# Fitting a small helical protein to a transglutaminase-like domain

Some protein surfaces offer a binder one obvious greasy pocket. This one does not. The target is a transglutaminase-like domain-containing protein from the Parcubacteria group, and the site combines several positively charged side chains, a few aromatic ones and a loop with exposed backbone. A binder has to answer charge with charge, cover the aromatic surface and satisfy the loop's polar backbone, all from a small helical scaffold.

The starting point was a minibinder of 91 residues. The structures and the binding outcomes described here are all computed: they are a prediction model's reasonable guesses, and nothing was measured.

Target sequence: MPTYPLLPADTWTAQVNPPSLSIHPKKVQTFIRRLLTPVQVQAWLHSLEYNPKDTMHTLPTILRRGRAHCLEAALSAATILEYHGYSPLILDLKSTDRLDHTLFVYQHRGCFGTVGISRDIGLAGRKPVYKNLHALAMSYAAPYIDAEACLTKYGVFDLRRTGVNWRASAKNVWAIEKAIDRVLHRPLRLSRNYIHRWRKKFIAFRREHPTGQPTYFPHQQNWI

Starting binder sequence: MSIEEEFEEIDRELAEEGADVLYNNPDLRLQFIFILVDNPEFVERLSDEGLEAVAEFVELEIREGELDEEERAGFRRLLRRLRRVQRERRR

Here is the predicted structure of the unmutated complex.
């Protein structure tokens, strides 16, 4: 399938025209109406259990099951927030180990933020304080580094460009994952010393703590 | 993309947004400093504002950061080069 073109400059501020809420069951409609902001959606996402299974559920199924992995959470956030004026855009972070990460991405007062979840510390949402996507992507660089992985590129995908029902399908929407892989990604070249610093801290931490979340990140004020 | 292209992207962001891009983004800042440690010839390409901002943060990391011995040595070498370029531009 073809590479998707770069998004227009006004993508973040353009008027959003979601389909009627009637495409959703009434319980889902009520839920969408209650969650008005990215911060509220992030709080809800933190209440979910992490979904370790290889599925691609949409919002109605996620609500019923109470669990989501990173892309399912991003789809849910995009579905909810589209009804509140946010374009349904996904930030995709690619890594050397192919364990990629996705988040809902938005702009507020000219600054980028994200909403999402992960099993790993530091990979959930970000407050909308980043004036450019490069800086936003870099904010994930340190927590992404383990013994072998590091981020290599990032891209933004507009869910409206797919032909699948990412808002409400009762079936897994596998095509979304493939579509995200075909968007233009901008390279992110981490310096050797940047990678070495965080990799060294990870290895030392795992020697002391075979499991558990790393505790060595100094700048967490914008993590949500 | 090359490390030089990454330097150029951050330097462009610094020119467009001012030193606040480094102040507000500690991970981007640390990446930039490490690029300069490894590629000291890039220091000559910084604006006066960029030189001042990077020097200030390098000093802060040396004084208060959690640098190991190798990192600290690299940061000290970079600081000397930053200060030399600043002095040469003031002549």
């Amino acid at each position: 399938m073809p590479t998707y073109p770069l998004l227009p400059a006004d993508t973040w501020t353009a008027q959003v025209n979601p389909p009627s809420l009637s495409i959703h069951p009434k319980k889902v409609q009520t839920f969408i109406r209650r969650l008005l902001t990215p911060v509220q959606v992030q709080a809800w996402l933190h209440s979910l259990e992490y979904n370790p299974k290889d599925t691609m559920h949409t919002l109605p199924t996620i609500l019923r099951r109470g669990r989501a992995h990173c892309l399912e959470a991003a789809l849910s956030a995009a579905t909810i927030l589209e009804y509140h004026g946010y374009s349904p855009l996904i930030l995709d972070l690619k890594s050397t180990d192919r364990l990629d990460h996705t988040l809902f991405v938005y702009q507020h007062r000219g600054c980028f933020g994200t909403v999402g979840i992960s099993r790993d510390i530091g990979l959930a949402g970000r407050k909308p304080v980043y004036k450019n996507l490069h800086a936003l992507a870099m904010s994930y660089a340190a927590p992404y580094i383990d013994a072998e992985a590091c981020l290599t590129k990032y891209g933004v995908f507009d869910l409206r460009r797919t032909g699948v029902n990412w808002r409400a399908s009762a079936k897994n929407v596998w095509a979304i994952e493939k579509a995200i892989d075909r968007v233009l990604h901008r390279p992110l070249r981490l310096s050797r010393n940047y990678i070495h610093r965080w990799r060294k801290k990870f290895i030392a931490f795992r020697r002391e703590h075979p499991t558990g979340q790393p505790t060595y990140f100094p700048h967490q004020q914008n993590w949500i | 993309m090359s490390i030089e292209e990454e330097f150029e992207e951050i330097d462009r962001e610094l020119a467009e947004e001012g030193a606040d891009v480094l102040y507000n983004n500690p991970d981007l800042r640390l990446q930039f400093i490490f690029i300069l440690v490894d590629n000291p010839e890039f220091v000559e390409r910084l604006s006066d504002e960029g030189l001042e901002a990077v020097a200030e943060f390098v000093e802060l990391e040396i004084r208060e950061g959690e640098l190991d011995e190798e990192e600290r040595a690299g940061f000290r070498r970079l600081l000397r080069r930053l200060r030399r370029v600043q002095r040469e531009r003031r002549r």

In the starting model, the binder's helix 3 supplied much of the contact. Its Gln31 and Phe34 met the target around Leu190 and Tyr194, while acids on helix 1 and near the binder's C-terminal end faced target residues such as His134, Arg186 and Arg197. Each candidate below was compared with the template, meaning the best design so far.

## 1. Gln31 to Val

This edit replaced a polar amide in the middle of helix 3 with a small, branched hydrophobic side chain. The grip of the Gln31 to Val variant on the target was predicted to loosen by a large margin, so the template stayed as it was. Gln31 had lain against the target's Met138, Leu190 and Tyr194, and had hydrogen-bonded to Ser191 and to the backbone of Arg189 and Ser191. Val31 held no lasting contact, and the whole binder settled into a different pose. A likely reason is that valine cannot form the hydrogen bonds the amide had made.

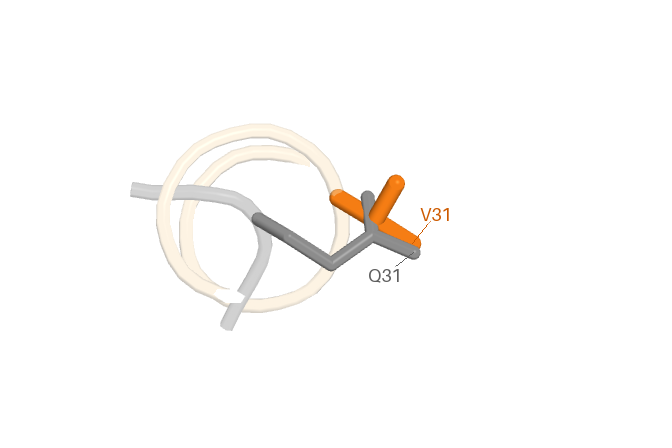
Binder edit Gln31 to Val, old side chain gray and new one orange, with the old binder laid onto the new pose and no target residue (blue in these views) close enough to be drawn. Only one of the repeated predictions is pictured each time, with dashes for its possible hydrogen bonds; the text goes by what most predictions agree on, which may be fewer bonds.

## 2. Phe34 to Ala

One helical turn further along, this edit cut a large aromatic side chain back to a single methyl group. In our computational screen, Phe34 to Ala was predicted to weaken binding severely, and the template was kept. Phe34 had rested against the target's Asn193, Tyr194 and Arg197. With alanine there, the model could not place the binder with confidence. The lost aromatic bulk probably left that surface uncovered.

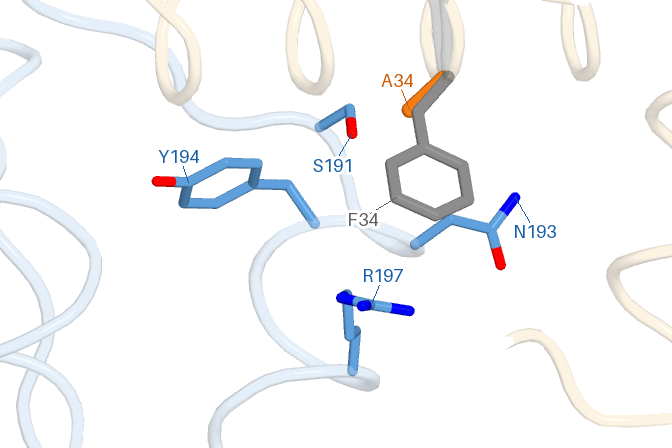
Binder edit Phe34 to Ala, with the variant laid onto the earlier design's pose, near target residues Ser191, Asn193, Tyr194 and Arg197.

## 3. Glu13 to Met with Gln31 to Asn

This candidate carried two edits: an acid on helix 1 became methionine, and Gln31 became its shorter amide relative. The pair was modelled as unfavorable for binding, and the template did not change. Met13 still touched the target's Asn132 and His134 but lost Glu13's hydrogen bond to His134. Asn31 kept Gln31's neighbors and its bonds to the loop backbone, though not the one to the Ser191 side chain. Elsewhere, the binder's Asp38 gave up its salt bridge with Arg192, and Ile3 and Ile10 lost contacts. The lost polar and charged contacts may explain the drop, but the two edits cannot be separated here.

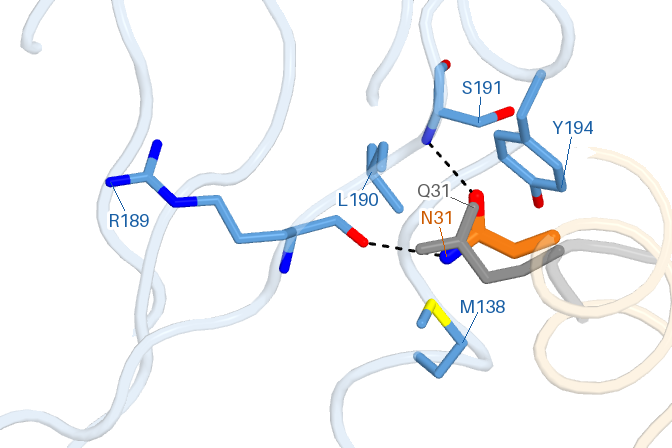
Binder edit Gln31 to Asn, near target residues Met138, Arg189, Leu190, Ser191 and Tyr194.

## 4. Asn25 to Asp

Asn25 sits in the loop leading into helix 3, and this edit swapped its neutral amide for an acid of similar size. The predicted affinity of the Asn25 to Asp variant, set against the template, came out behind, so asparagine stayed. Asn25 had rested on the target's Ala135, whereas Asp25 made only glancing contact with Ala135 and Tyr130. A charged group probably gains little beside a small, nonpolar alanine.

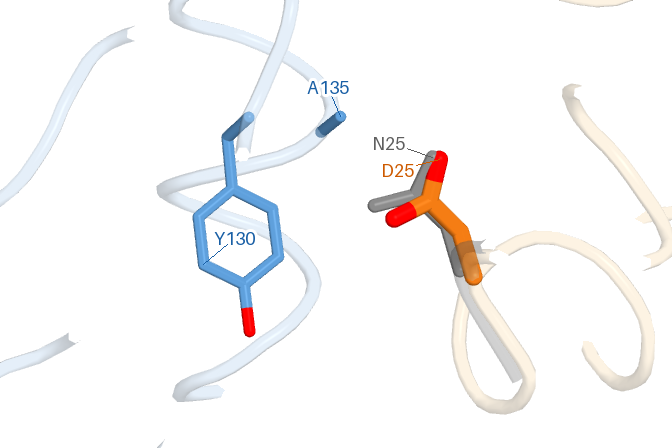
Binder edit Asn25 to Asp, near target residues Tyr130 and Ala135.

## 5. Gln31 to Ile

Back at the middle of helix 3, this edit tried isoleucine, a larger branched hydrophobic than valine. The computed annotation for Gln31 to Ile was affinity-reducing, and strongly so, which left the template in place. Gln31's contacts with Met138, Leu190 and Tyr194, along with its hydrogen bonds to the 189–191 loop, had no dependable replacement, because the model found no pose it trusted. As with valine, the missing hydrogen-bonding ability is the likeliest reason, and the extra bulk did not make up for it.

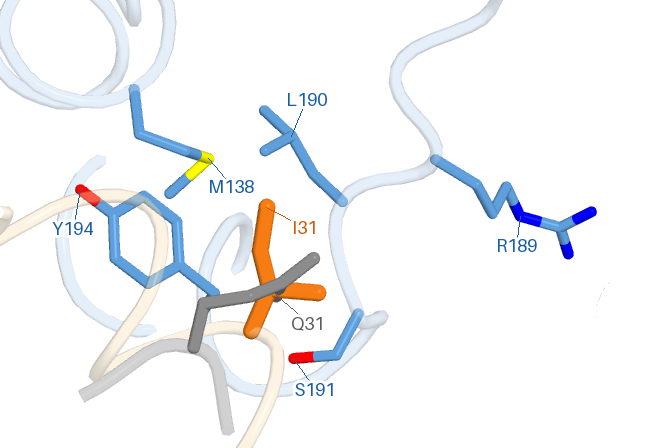
Binder edit Gln31 to Ile, with the variant laid onto the earlier design's pose, near target residues Met138, Arg189, Leu190, Ser191 and Tyr194.

## 6. Met1 to Arg with Glu9 to Gln

Here the binder's first residue became positively charged, and an acid on helix 1 became a neutral amide. With Met1 to Arg and Glu9 to Gln together, predicted binding came out weaker than for the template, which was retained. Met1 had touched Pro187 and formed a backbone hydrogen bond to Arg189; Arg1 kept neither. Gln9 still lay against His134 but lost Glu9's salt bridge with Arg186. The binder's Gln31 also lost its bond to the Ser191 side chain. Both edits made the binder more positive near a target surface rich in arginine, a plausible cost, though neither can be blamed alone.

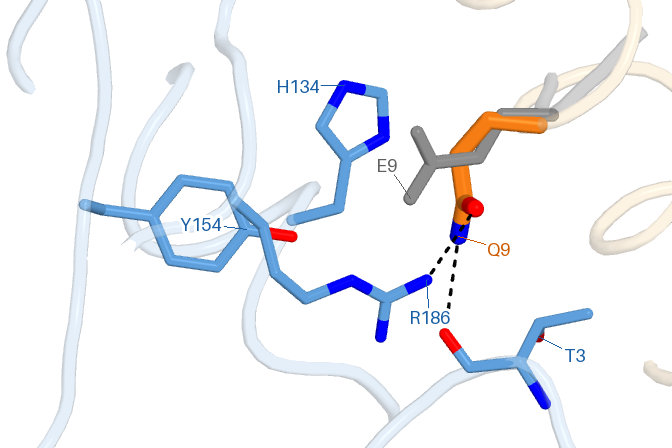
Binder edit Glu9 to Gln, near target residues Thr3, His134, Tyr154 and Arg186.

## 7. Tyr23 to Arg with Gln31 to Asn

This candidate paired the shorter amide at position 31 with an arginine on helix 2. The grip of the double variant on the target was predicted to tighten, and it became the new template. Residue 23 had no lasting contact with the target before or after. Asn31 stayed against Met138, Leu190 and Tyr194 and kept its hydrogen bonds to the backbone of Arg189 and Ser191, again without the Ser191 side-chain bond. Several helix 1 contacts disappeared: Ile3 with Ser191, Glu6 with the Arg189 backbone and Glu9 with His134. The contacts therefore don't explain the gain, and the credit can't be assigned to either edit.

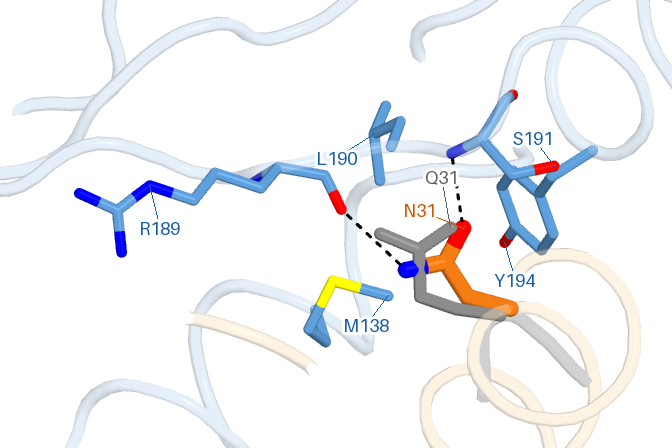
Binder edit Gln31 to Asn, near target residues Met138, Arg189, Leu190, Ser191 and Tyr194.

## 8. Glu71 to Asp

Glu71 lies on helix 6, and this edit shortened the side chain by one carbon while keeping its negative charge. In our computational screen, Glu71 to Asp was predicted to weaken binding, and the template held. Glu71 had both lain against Arg197 and formed a salt bridge with it. Asp71 only grazed that arginine. Since the charge was the same, the shorter reach is the probable reason.

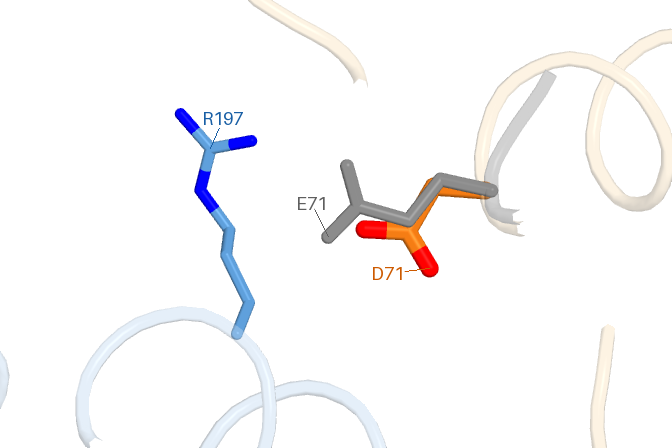
Binder edit Glu71 to Asp, near target residue Arg197.

## 9. Leu67 to Phe

In the loop just before helix 6, this edit exchanged an aliphatic side chain for an aromatic one. Leu67 to Phe was predicted to be neutral for binding, and it was not carried forward. Leu67 had made only slight contact with Arg197, while Phe67 settled firmly against it. At the same time, the binder's Leu30 lost its own contact with Arg197. One contact may simply have replaced another.

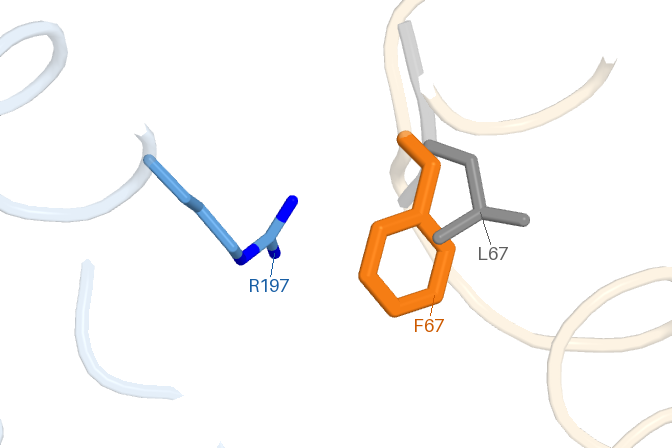
Binder edit Leu67 to Phe, near target residue Arg197.

## 10. Asp38 to Glu

Near the far end of helix 3, this edit kept the negative charge and lengthened the side chain by one carbon. The predicted affinity of the Asp38 to Glu variant, set against the template, came out ahead, and it became the new template. Asp38 had hydrogen-bonded to Ser191 and Asn193. Glu38 kept both bonds, added others to the backbone of Arg192 and Asn193, and lay against Ser191, Arg192 and Asn193. The binder's Leu30 lost its contact with Trp198. The longer acid's extra reach probably accounts for the gain.

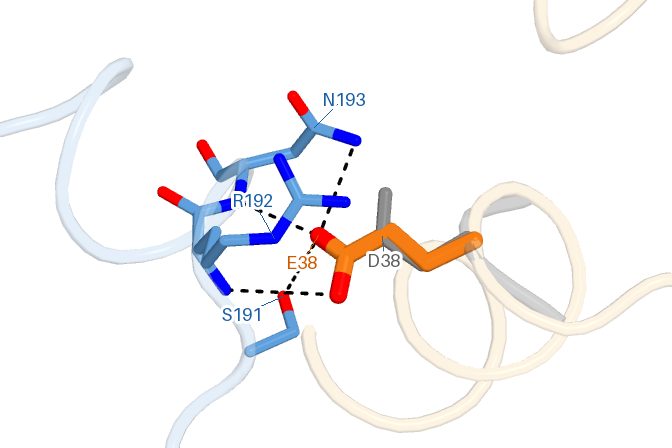
Binder edit Asp38 to Glu, near target residues Ser191, Arg192 and Asn193.

## 11. Glu17 to Gln

On helix 1, this edit removed a negative charge while nearly preserving size and shape. The computed annotation for Glu17 to Gln was affinity-reducing, by a large margin, so glutamate stayed. Residue 17 made only marginal contact with Lys131 both before and after. The binder's Glu71 also lost its contact with Arg197. Removing an acid near a lysine could well cost something, but the contacts don't account for so large a drop.

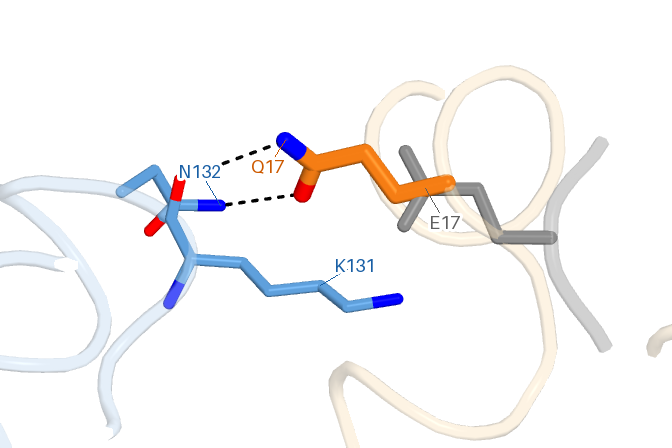
Binder edit Glu17 to Gln, near target residues Lys131 and Asn132.

## 12. Glu6 to Phe with Asn25 to Asp

This candidate placed a large aromatic on helix 1 and brought back the acid at position 25. With the two edits together, predicted binding came out much weaker than for the template, which was kept. Glu6 had hydrogen-bonded to His134 and rested on Arg189, while Asn25 had only brushed Tyr130 and Ala135. Neither new side chain was placed with confidence. Phenylalanine can't replace an acid's charge or hydrogen bonds, which may have contributed. Asn25 to Asp had already looked harmful alone in an earlier template, so the blame may be shared.

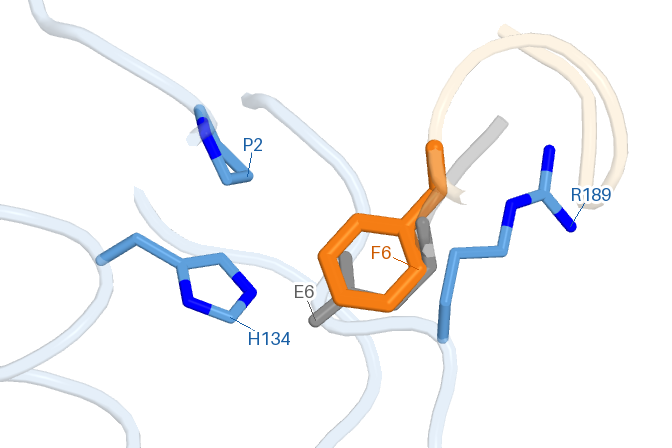
Binder edit Glu6 to Phe, near target residues Pro2, His134 and Arg189.

## 13. Met1 to Trp

At the binder's first residue, this edit replaced a flexible hydrophobic side chain with a large aromatic one. The grip of the Met1 to Trp variant on the target was predicted neither to tighten nor to loosen, and methionine remained. Met1 had touched Pro187 and Arg189. Trp1 touched Pro187 and Arg186 instead, and the backbone hydrogen bond to Arg189 survived. One arginine contact seems to have stood in for the other.

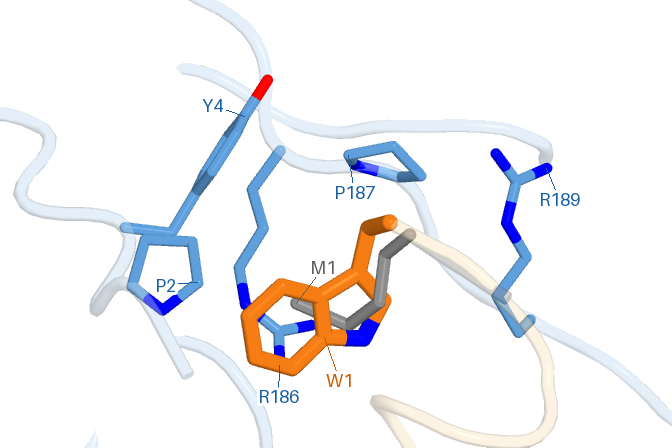
Binder edit Met1 to Trp, near target residues Pro2, Tyr4, Arg186, Pro187 and Arg189.

## 14. Met1 to Glu

The same position then received an acid. In our computational screen, Met1 to Glu was predicted to leave binding unchanged, and the template stayed. Glu1 itself lost Met1's contacts with Pro187 and Arg189, along with the backbone hydrogen bond. Its neighbors took over: Ser2 formed a backbone hydrogen bond to Arg189, and Glu5 formed a salt bridge with the same residue. These new contacts may have offset the loss.

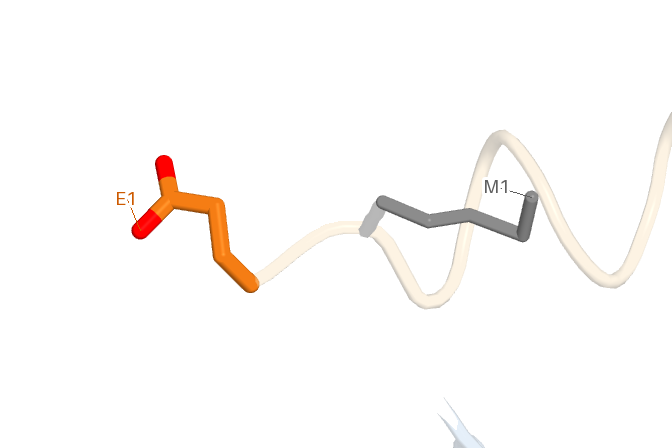
Binder edit Met1 to Glu, with the old binder laid onto the new pose and no target residue close enough to be drawn.

## 15. Glu13 to Met with Val54 to Ala

This candidate returned methionine to position 13 and trimmed a valine on helix 5. The pair was predicted to be neutral for binding, and neither edit was adopted. Glu13 had barely met Asn132 in this template, while Met13 lay against both Asn132 and His134. Residue 54 was clear of the target throughout. Glu6 gained a hydrogen bond to the Arg189 backbone, and Leu28 gained contact with Met138. These additions brought no predicted benefit, and the contacts don't show why.

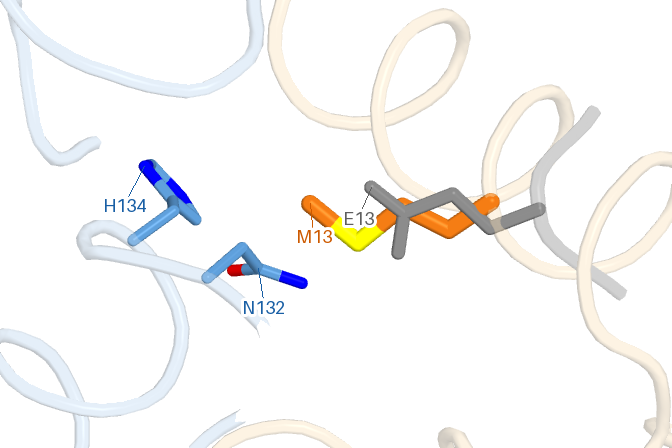
Binder edit Glu13 to Met, near target residues Asn132 and His134.

## The design that emerged

The overall best was the template set by Asp38 to Glu. It differs from the start by Tyr23 to Arg, Gln31 to Asn and Asp38 to Glu, and its predicted binding was far stronger than the starting design's.

Final binder sequence: MSIEEEFEEIDRELAEEGADVLRNNPDLRLNFIFILVENPEFVERLSDEGLEAVAEFVELEIREGELDEEERAGFRRLLRRLRRVQRERRR

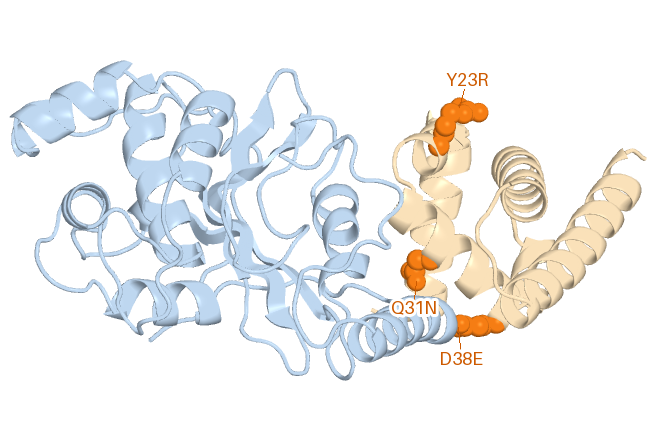
The whole final complex, target pale blue and binder pale orange, with the side chains that differ from the start shown as orange spheres.

## What this target wants from a binder

The predictions favor a helix 3 that combines polar, aromatic and acidic side chains. Position 31 needs an amide that can hydrogen-bond to the backbone of the target's 189–191 loop. Asparagine serves in the final design, although its own contribution was never isolated, and branched hydrophobics are best avoided there. Position 34 needs aromatic bulk against Tyr194 and Arg197, and alanine is too small. Position 38 favors glutamate, whose reach brings in the backbone of Arg192 and Asn193.

Elsewhere, the predictions favor keeping acids opposite the target's basic residues. Glutamate at 71 suits Arg197 better than the shorter aspartate does, and glutamate at 17, near Lys131, appears worth keeping even though its contacts are slight. Glutamates at 6 and 9 look useful beside His134, Arg189 and Arg186, but they were only changed alongside other edits, so that advice is more tentative. At position 25, asparagine is preferred to aspartate.

Some positions seem forgiving. Position 1 accepted tryptophan or glutamate with no predicted change, and the arginine tried there came with a second edit. Phenylalanine at 67 was also neutral. Added contact alone is therefore a poor guide here: the predictions favor a good match of charge, reach and hydrogen bonding over simply touching more of the surface.